Substitutions in a nanobody directed at the anti-sigma F factor antagonist

The target was the anti-sigma F factor antagonist from Bacilli.

Target sequence: MHFQLEMVTRETVVIRLFGELDHHAVEQIRAKISAAIFQGTVTTIIWNLEGLSFMDSSGVGLVLGRMRELEAVAGRTILLNPSPTMRKVFQFSGLGPWMMDATEEQAIDRVRGIVNG

Starting nanobody, numbered sequentially along the chain: QLQLQESGPGLVKPSETLSLTCTVSGGSISSSSYFWGWIRQPPGKGLEWIGHIFYGGGTYYNPSLENRVTISVDTSKNQFSLKLSSVTAADTAVYYCARIRINLREGITIDVRGQGTLVTVSS

Here is the predicted structure of the unmutated complex.
């Protein structure tokens, strides 16, 4: 299990997760992701989960927790290209509205078009 | 070790509200790793999902029931509850509370279920 955090702008981070996202993996990365959010001016998180071979409800909790951390700034969450099984899990978890079938570049472009105010 | 026990009236009159409580022992409902749900089984039929809640997330209901159902949590009592309003004979069923585990290999599974309680809707 490993992850990448890429600050695309001061306000937008792409989080890429690879391997198995279980309780143990979540415990190892949660604080690092939260620290990145709180240190910067992050208002948008783009989750790229295409590299995951496994995820359980701890992975759902990781996403939901970061969404709650963004509430103070009316932040946005995007879940890129979930697999068919991951779609079922996200729909069951109430995350359906945040799924997007797009490349990272397309998702970033949509965020920049919305943020031009 | 973790156990779920349903409690509430076994008989409810038509048009009234069915109210059940699930008491969780041997674990905490404040866990961020599980969903907590209600399912039912009408006589001679399969299991029907009613709804579920994720601690710190939200509540999710079967669309066929959503205008009549409320699921809530009392963390101080380690309990969650079901209210189903305006009941009819069609709501007669064995009602179960459940802890729900999800993962990409198994999908969505009930990993702990209560023993169930029969609720009869009758005059």

All structures were predicted, and all outcomes were computed from the modelled interface rather than measured.

1. The first mutant, G56F/G58F/I108V, altered CDR2 and CDR3. Binder G56 had only grazed target R68, G58 had no steady partner, and I108 lay against target F92. The mutant came out far ahead in the prediction and became the working design. F56 now covered target L64, G65 and R68, F58 met target L64, G94 and W98, and V108 stayed on F92. Burial of the nonpolar surface around L64 by the new rings probably explained the gain, although the substitutions were made together.

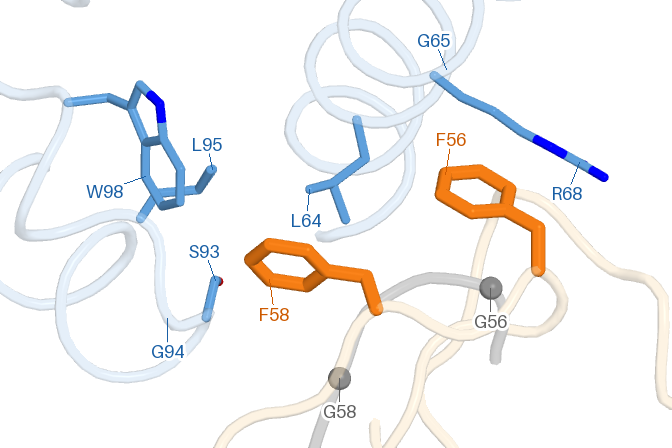
G56F and G58F near target L64, G65, R68, G94 and W98, with old side chains in gray, new ones in orange and target residues in blue. The close-ups each come from a single predicted structure, whose polar contacts are dashed; the text follows the consensus of the predictions, so the two can differ.

2. F56G/E106T removed the ring lying on target L64, G65 and R68 and replaced a CDR3 glutamate that had no steady contact. This was expected to reduce affinity greatly. G56 merely brushed R68, T106 found no partner, and binder N103 lost target D56. Since position 106 made no lasting contact in either form, the missing ring was the likelier cause.

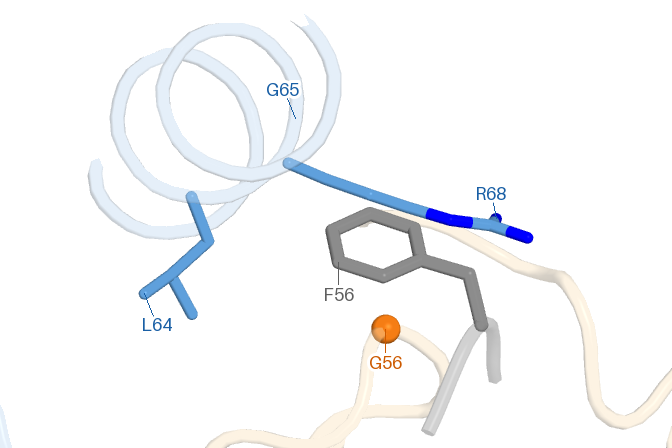
F56G beside target L64, G65 and R68.

3. R105G removed a CDR3 side chain that rested on target F54. The mutant came out behind in the prediction. Glycine kept no steady contact with the target, suggesting that the arginine had provided useful coverage or that glycine left the loop too flexible.

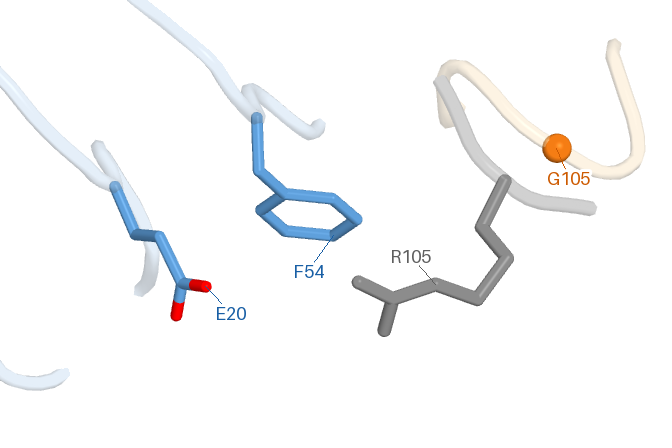
R105G near target E20 and F54.

4. In F56G/N103D, the binder gave up its ring on target L64, G65 and R68, and the asparagine against target F54 and D56 became aspartate. The prediction placed this mutant far behind. Its complex could not be modelled reliably, so the new contacts were unknown. Both mutants containing F56G had now fared poorly, and a negative charge beside target D56 may have added repulsion.

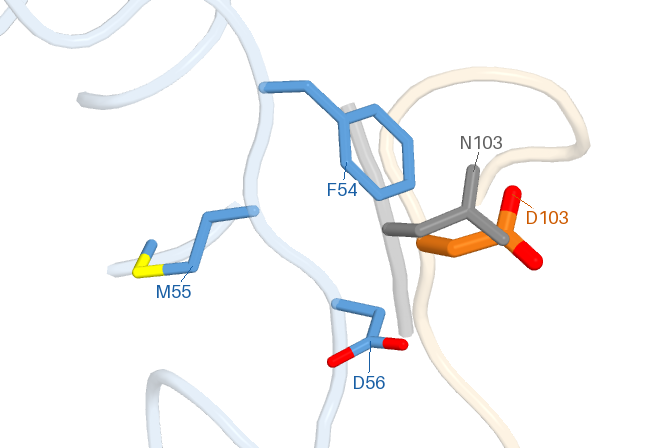
N103D beside target F54, M55 and D56.

5. R105W exchanged the arginine on target F54 for a large aromatic residue. Affinity was expected to fall. Tryptophan still lay against target F54, so contact with that ring was apparently insufficient. Both glycine and tryptophan lacked the positive charge that could attract target E20, a plausible shared cause, although the salt bridge seen in the starting model was not evident in the working design at this stage.

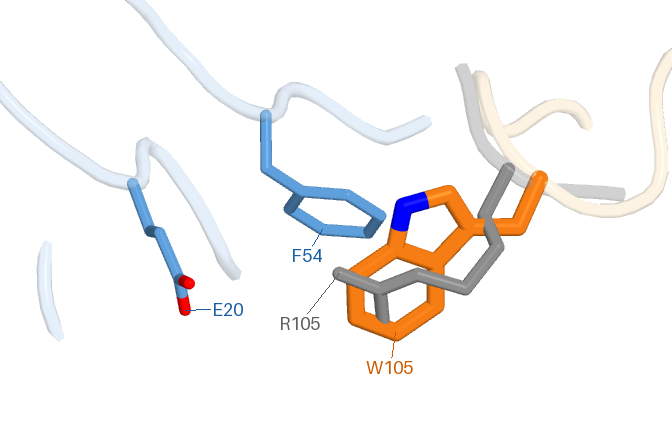
R105W near target E20 and F54.

6. S33D/R101G changed a CDR1 serine that hydrogen-bonded to target H23 and S58 and, through its backbone, to S57, along with a CDR3 arginine that only skimmed S57. The pair came out ahead in the prediction and was carried forward. D33 kept these bonds and also nestled against H23, while G101 remained marginal. A carboxylate may have suited the histidine and serine better than a hydroxyl did, but its effect could not be separated from that of removing the arginine.

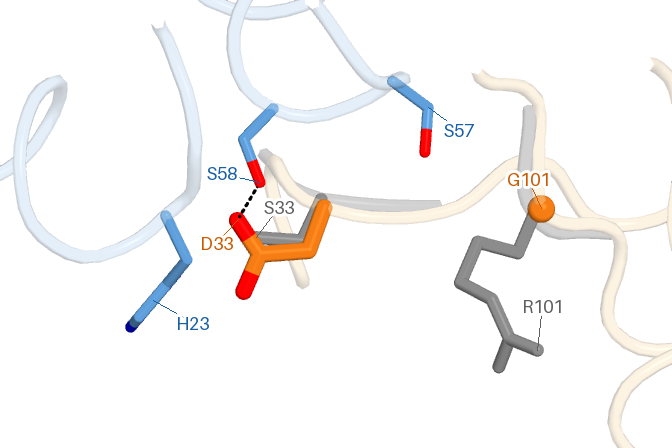
S33D and R101G with target H23, S57 and S58.

7. D33W/Y34V/F54H/F58Q spanned CDR1 and CDR2. Binder D33 had bonded to target H23, S57 and S58, and Y34 had grazed S57. Binder F54 had covered target G61 and L64, and F58 had met target L64, G94 and W98. A large loss of affinity was expected, and no dependable binding arrangement emerged. More polar side chains around L64 and a bulky ring at the polar H23 site could both have contributed.

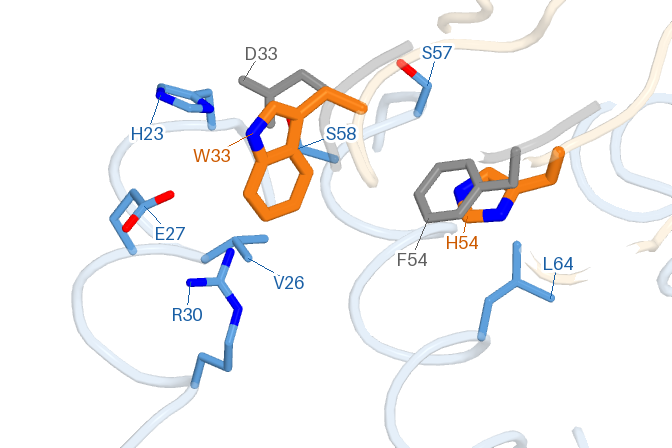
D33W and F54H with target H23, E27, R30, S57, S58 and L64.

8. S32D replaced a CDR1 serine that hydrogen-bonded to target R30. It came out about level in the prediction and was not adopted. D32 made only glancing contact with target R30, S57, S58 and G61, while binder F58 gained target L95. No salt bridge to R30 formed, and the serine's bond appeared dispensable.

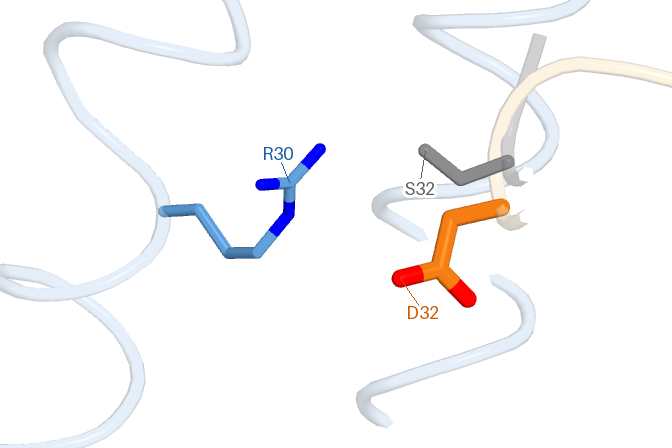
S32D beside target R30.

9. The next mutant was S32G/D33G/F35W/N103V. Binder S32 had bonded to target R30 and D33 to target H23, S57 and S58, while F35 lay on target V60, L64 and S93, and N103 on target F54 and D56. It fell far behind in the prediction. W35 kept the same partners, but the glycines lost the side-chain bonds and V103 disengaged. Binder L104 also lost target V89 and its backbone bond to M55. These losses probably outweighed the contacts gained by binder I100 and I102.

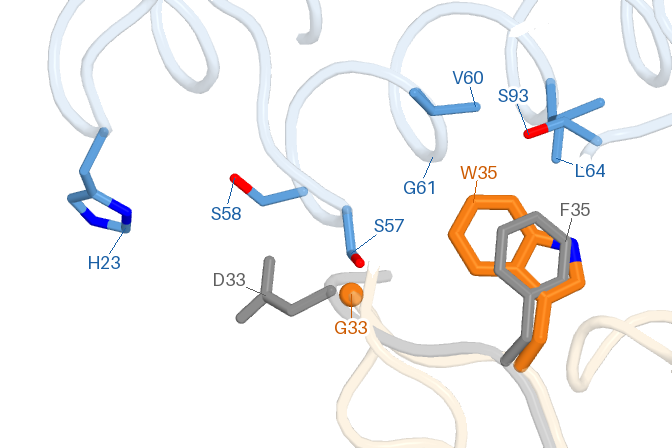
F35W and D33G with target H23, S57, S58, V60, L64 and S93.

10. F56Y/F58Q added a hydroxyl to the ring on target L64, G65 and R68 and put an amide in place of the ring on target L64, G94 and W98. The combination was expected to reduce affinity sharply. The nanobody could not be placed with confidence, so a preference for nonpolar side chains on this patch remained an inference from chemistry.

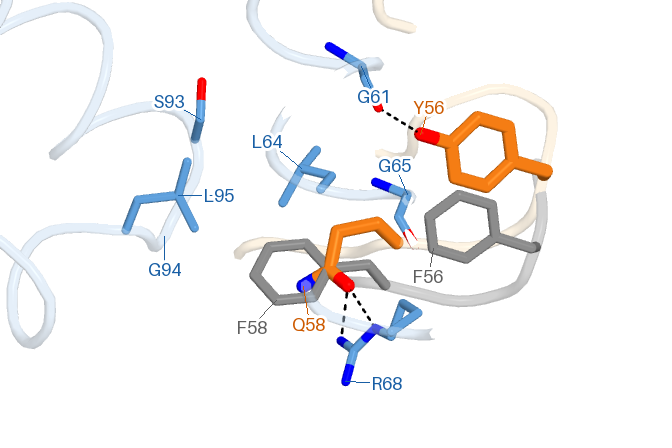
F56Y and F58Q near target L64, G65, R68, G94 and L95.

11. D33Y/R105H replaced the aspartate bonded to target H23, S57 and S58 and the arginine that, in this working design, touched target F54 and formed a salt bridge with E20. The mutant came out well behind in the prediction, by a large margin. Y33 bonded to target H23 and E27 and kept the backbone bond to S57, but lost its hydrogen bond to S58. H105 retained target F54 without the salt bridge, and binder I102 lost target F92. Removing either charged side chain could have been costly.

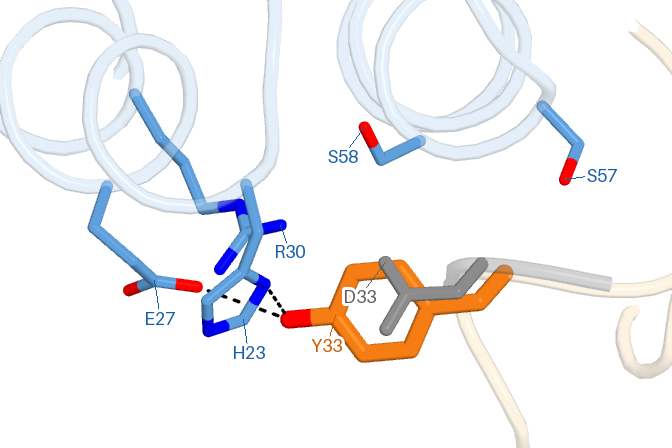
D33Y among target H23, E27, R30, S57 and S58.

12. F54L/N103S shortened binder F54, which covered target G61 and L64, and binder N103, which lay against target F54 and D56. Predicted affinity dropped steeply, and the model gave no trustworthy placement. The smaller side chains may have left gaps under both CDR2 and CDR3, but there were no contacts to confirm this.

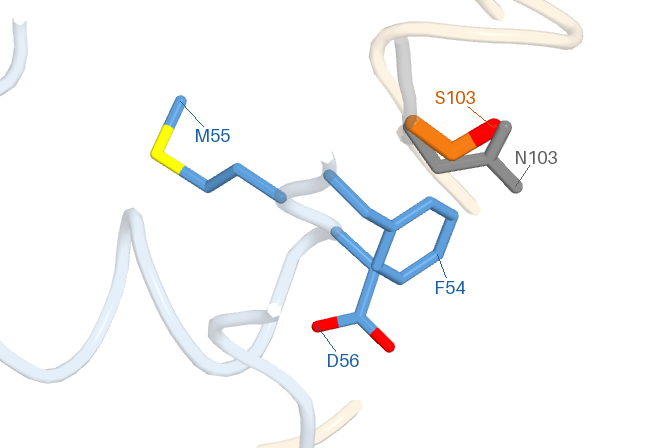
N103S beside target F54, M55 and D56.

13. I100M altered a CDR3 residue at the very edge of contact with target F92. The substitution was expected to enhance affinity and entered the working design. Methionine likewise only brushed F92, although binder I102 now settled against target S57. The unbranched side chain may have let the loop adjust, but its own contacts did not explain the gain.

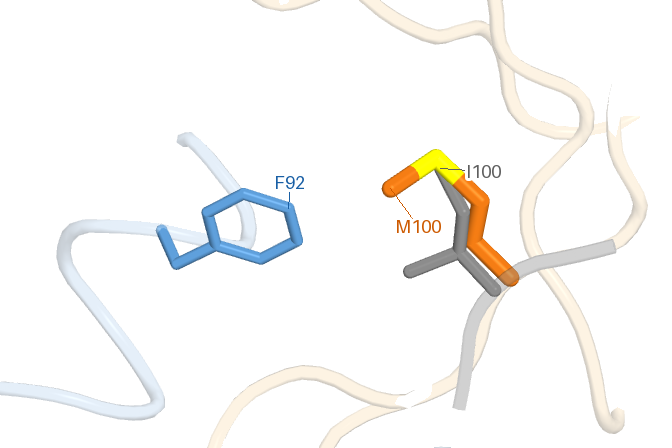
I100M near target F92.

14. F56Y/I102V/L104P/V108Y changed the ring on target L64, G65 and R68 together with part of CDR3. Binder I102 had touched target S57, V89 and F92, and V108 had touched F92. Binder L104 had contacted target F54, M55, T85, M86 and V89, with a backbone bond to M55. The prediction put the mutant far behind. V102 kept its partners, Y56 lost G65 but bonded to the L64 backbone, Y108 scarcely reached F92, and binder D33 lost its bond to target H23. P104 lost M55 and M86. Proline has no amide hydrogen to donate, which made the broken backbone bond a plausible, though not isolated, cause.

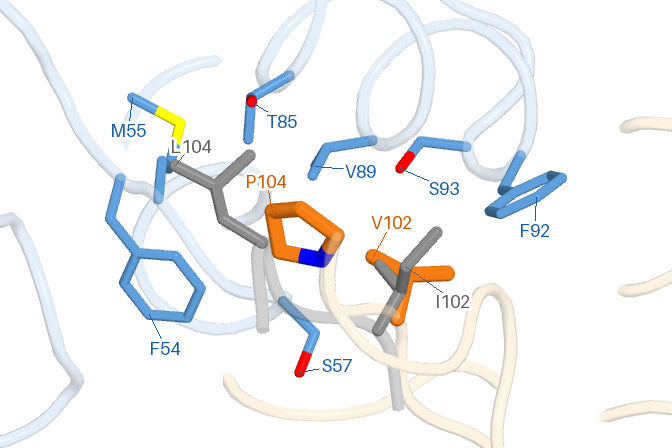
L104P and I102V with target F54, M55, S57, T85, V89 and F92.

15. H52W/Y60S/I102H affected residues surrounding target F92. Binder H52 had touched it and bonded to its backbone, Y60 had lain on target F92 and G94, and I102 on target S57, V89 and F92. A large reduction in affinity was expected. W52 and S60 both bonded to the F92 backbone, and H102 bonded to target S93 and reached V60. However, H102 lost V89, S60 lost G94, and binder F35 lost S93. The added hydrogen bonds apparently did not compensate for a poorer nonpolar fit.

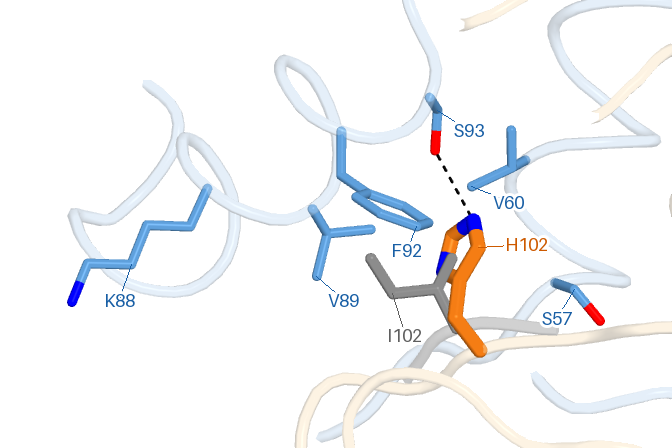
I102H among target S57, V60, V89, F92 and S93.

16. In S32D/M100I/L104A/E106S, the main contact residue changed was binder L104, which touched target F54, M55, T85, M86 and V89. Binder S32 by now only skimmed target R30, S57, S58 and G61, M100 grazed target F92, and E106 had no steady partner. The mutant came out ahead in the prediction and became the working design. A104 retained only target F54 and the backbone bond to M55, D32 stayed peripheral, and I100 and S106 made no lasting contact. Elsewhere, binder F58 gained target L95, and Y60 and I102 gained target S93, while binder W49 and H52 eased away from F92, and I102 from S57. Set beside the proline mutant, this suggested that the backbone bond at 104 mattered more than bulk, although the source of the gain was unclear.

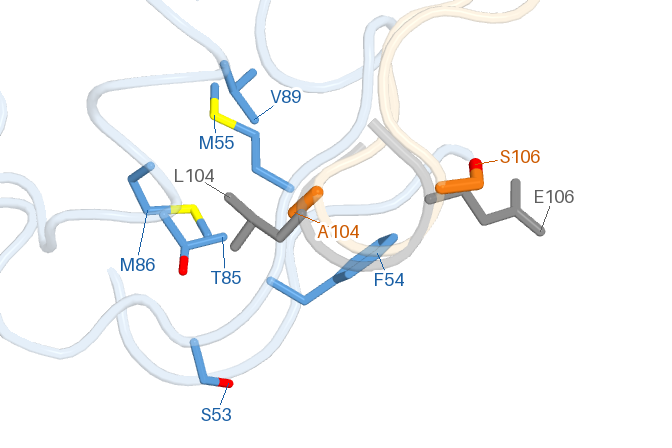
L104A and E106S with target F54, M55, T85, M86 and V89.

17. D32N/D33E/F56Y made conservative changes to the peripheral binder D32, to the aspartate bonded to target H23, S57 and S58, and to the ring on target L64, G65 and R68. Together they were expected to reduce affinity. N32 remained peripheral, E33 kept H23 and S57 but lost the S58 bond, and Y56 again traded G65 for a bond to the L64 backbone. Glutamate may have been too long for its site, or the hydroxyl may have shifted the ring.

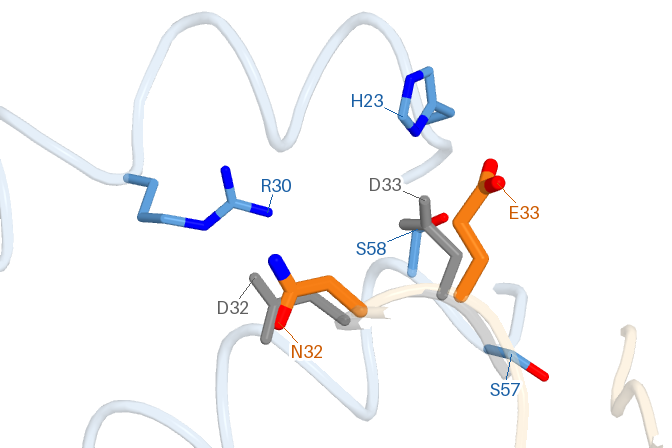
D33E and D32N near target H23, R30, S57 and S58.

18. F35A/F58I removed the binder ring on target V60, L64 and S93 and the one on target L64, G94, L95 and W98. This mutant came out far behind in the prediction, with no reliable model of the complex. The smaller residues presumably left the nonpolar surface around L64 poorly covered, though their separate effects were unknown.

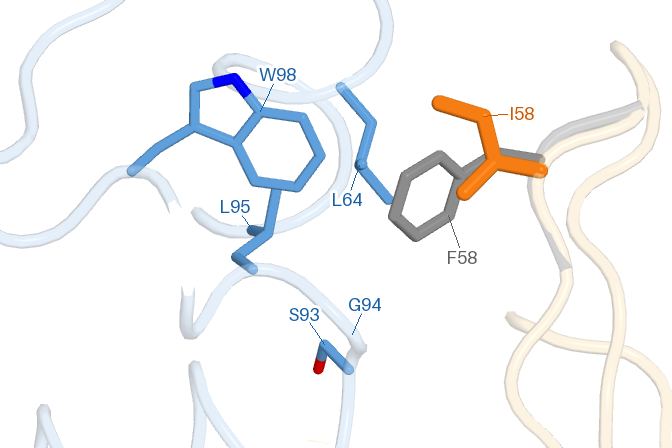
F58I beside target L64, S93, G94, L95 and W98.

The best design overall was mutant 16, which carried S32D/S33D/G56F/G58F/R101G/L104A/E106S/I108V relative to the start. It came out far ahead of the starting nanobody in the prediction, and its interface was modelled with confidence.

Final sequence: QLQLQESGPGLVKPSETLSLTCTVSGGSISSDDYFWGWIRQPPGKGLEWIGHIFYFGFTYYNPSLENRVTISVDTSKNQFSLKLSSVTAADTAVYYCARIGINARSGVTIDVRGQGTLVTVSS

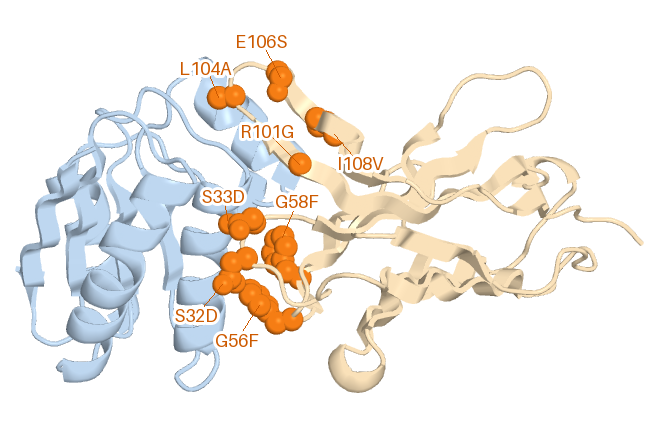
The whole final complex, with the target in pale blue, the binder in pale orange and the side chains that differ from the start as orange spheres.

The predictions favored, above all, aromatic cover for the helical surface around target L64, supplied by phenylalanines at binder positions 35, 54, 56 and 58. Flat rings probably suited this patch because target G61, G65 and G94 allowed a close approach. Beside it, the region of target F92 was served by nonpolar I102 and V108, the ring of Y60 and a hydrogen bond from binder H52. At the polar sites, the favored residues were aspartate at binder 33 for target H23 and S58, asparagine at 103 against target F54 and D56, and arginine at 105 for target E20 and F54. Backbone bonds joined binder 102 and 104 to target S57 and M55, and alanine sufficed at 104.

The predictions disfavored exchanging binder R105 for glycine or tryptophan. They also disfavored mutants that shrank the phenylalanines or made them more polar, even with tyrosine at 56, as well as those with glycine or larger residues in place of D33, histidine at 102, replacements for N103 or proline at 104. Apart from the result at 105, these cautions rested on combined substitutions and were therefore less certain for any single position.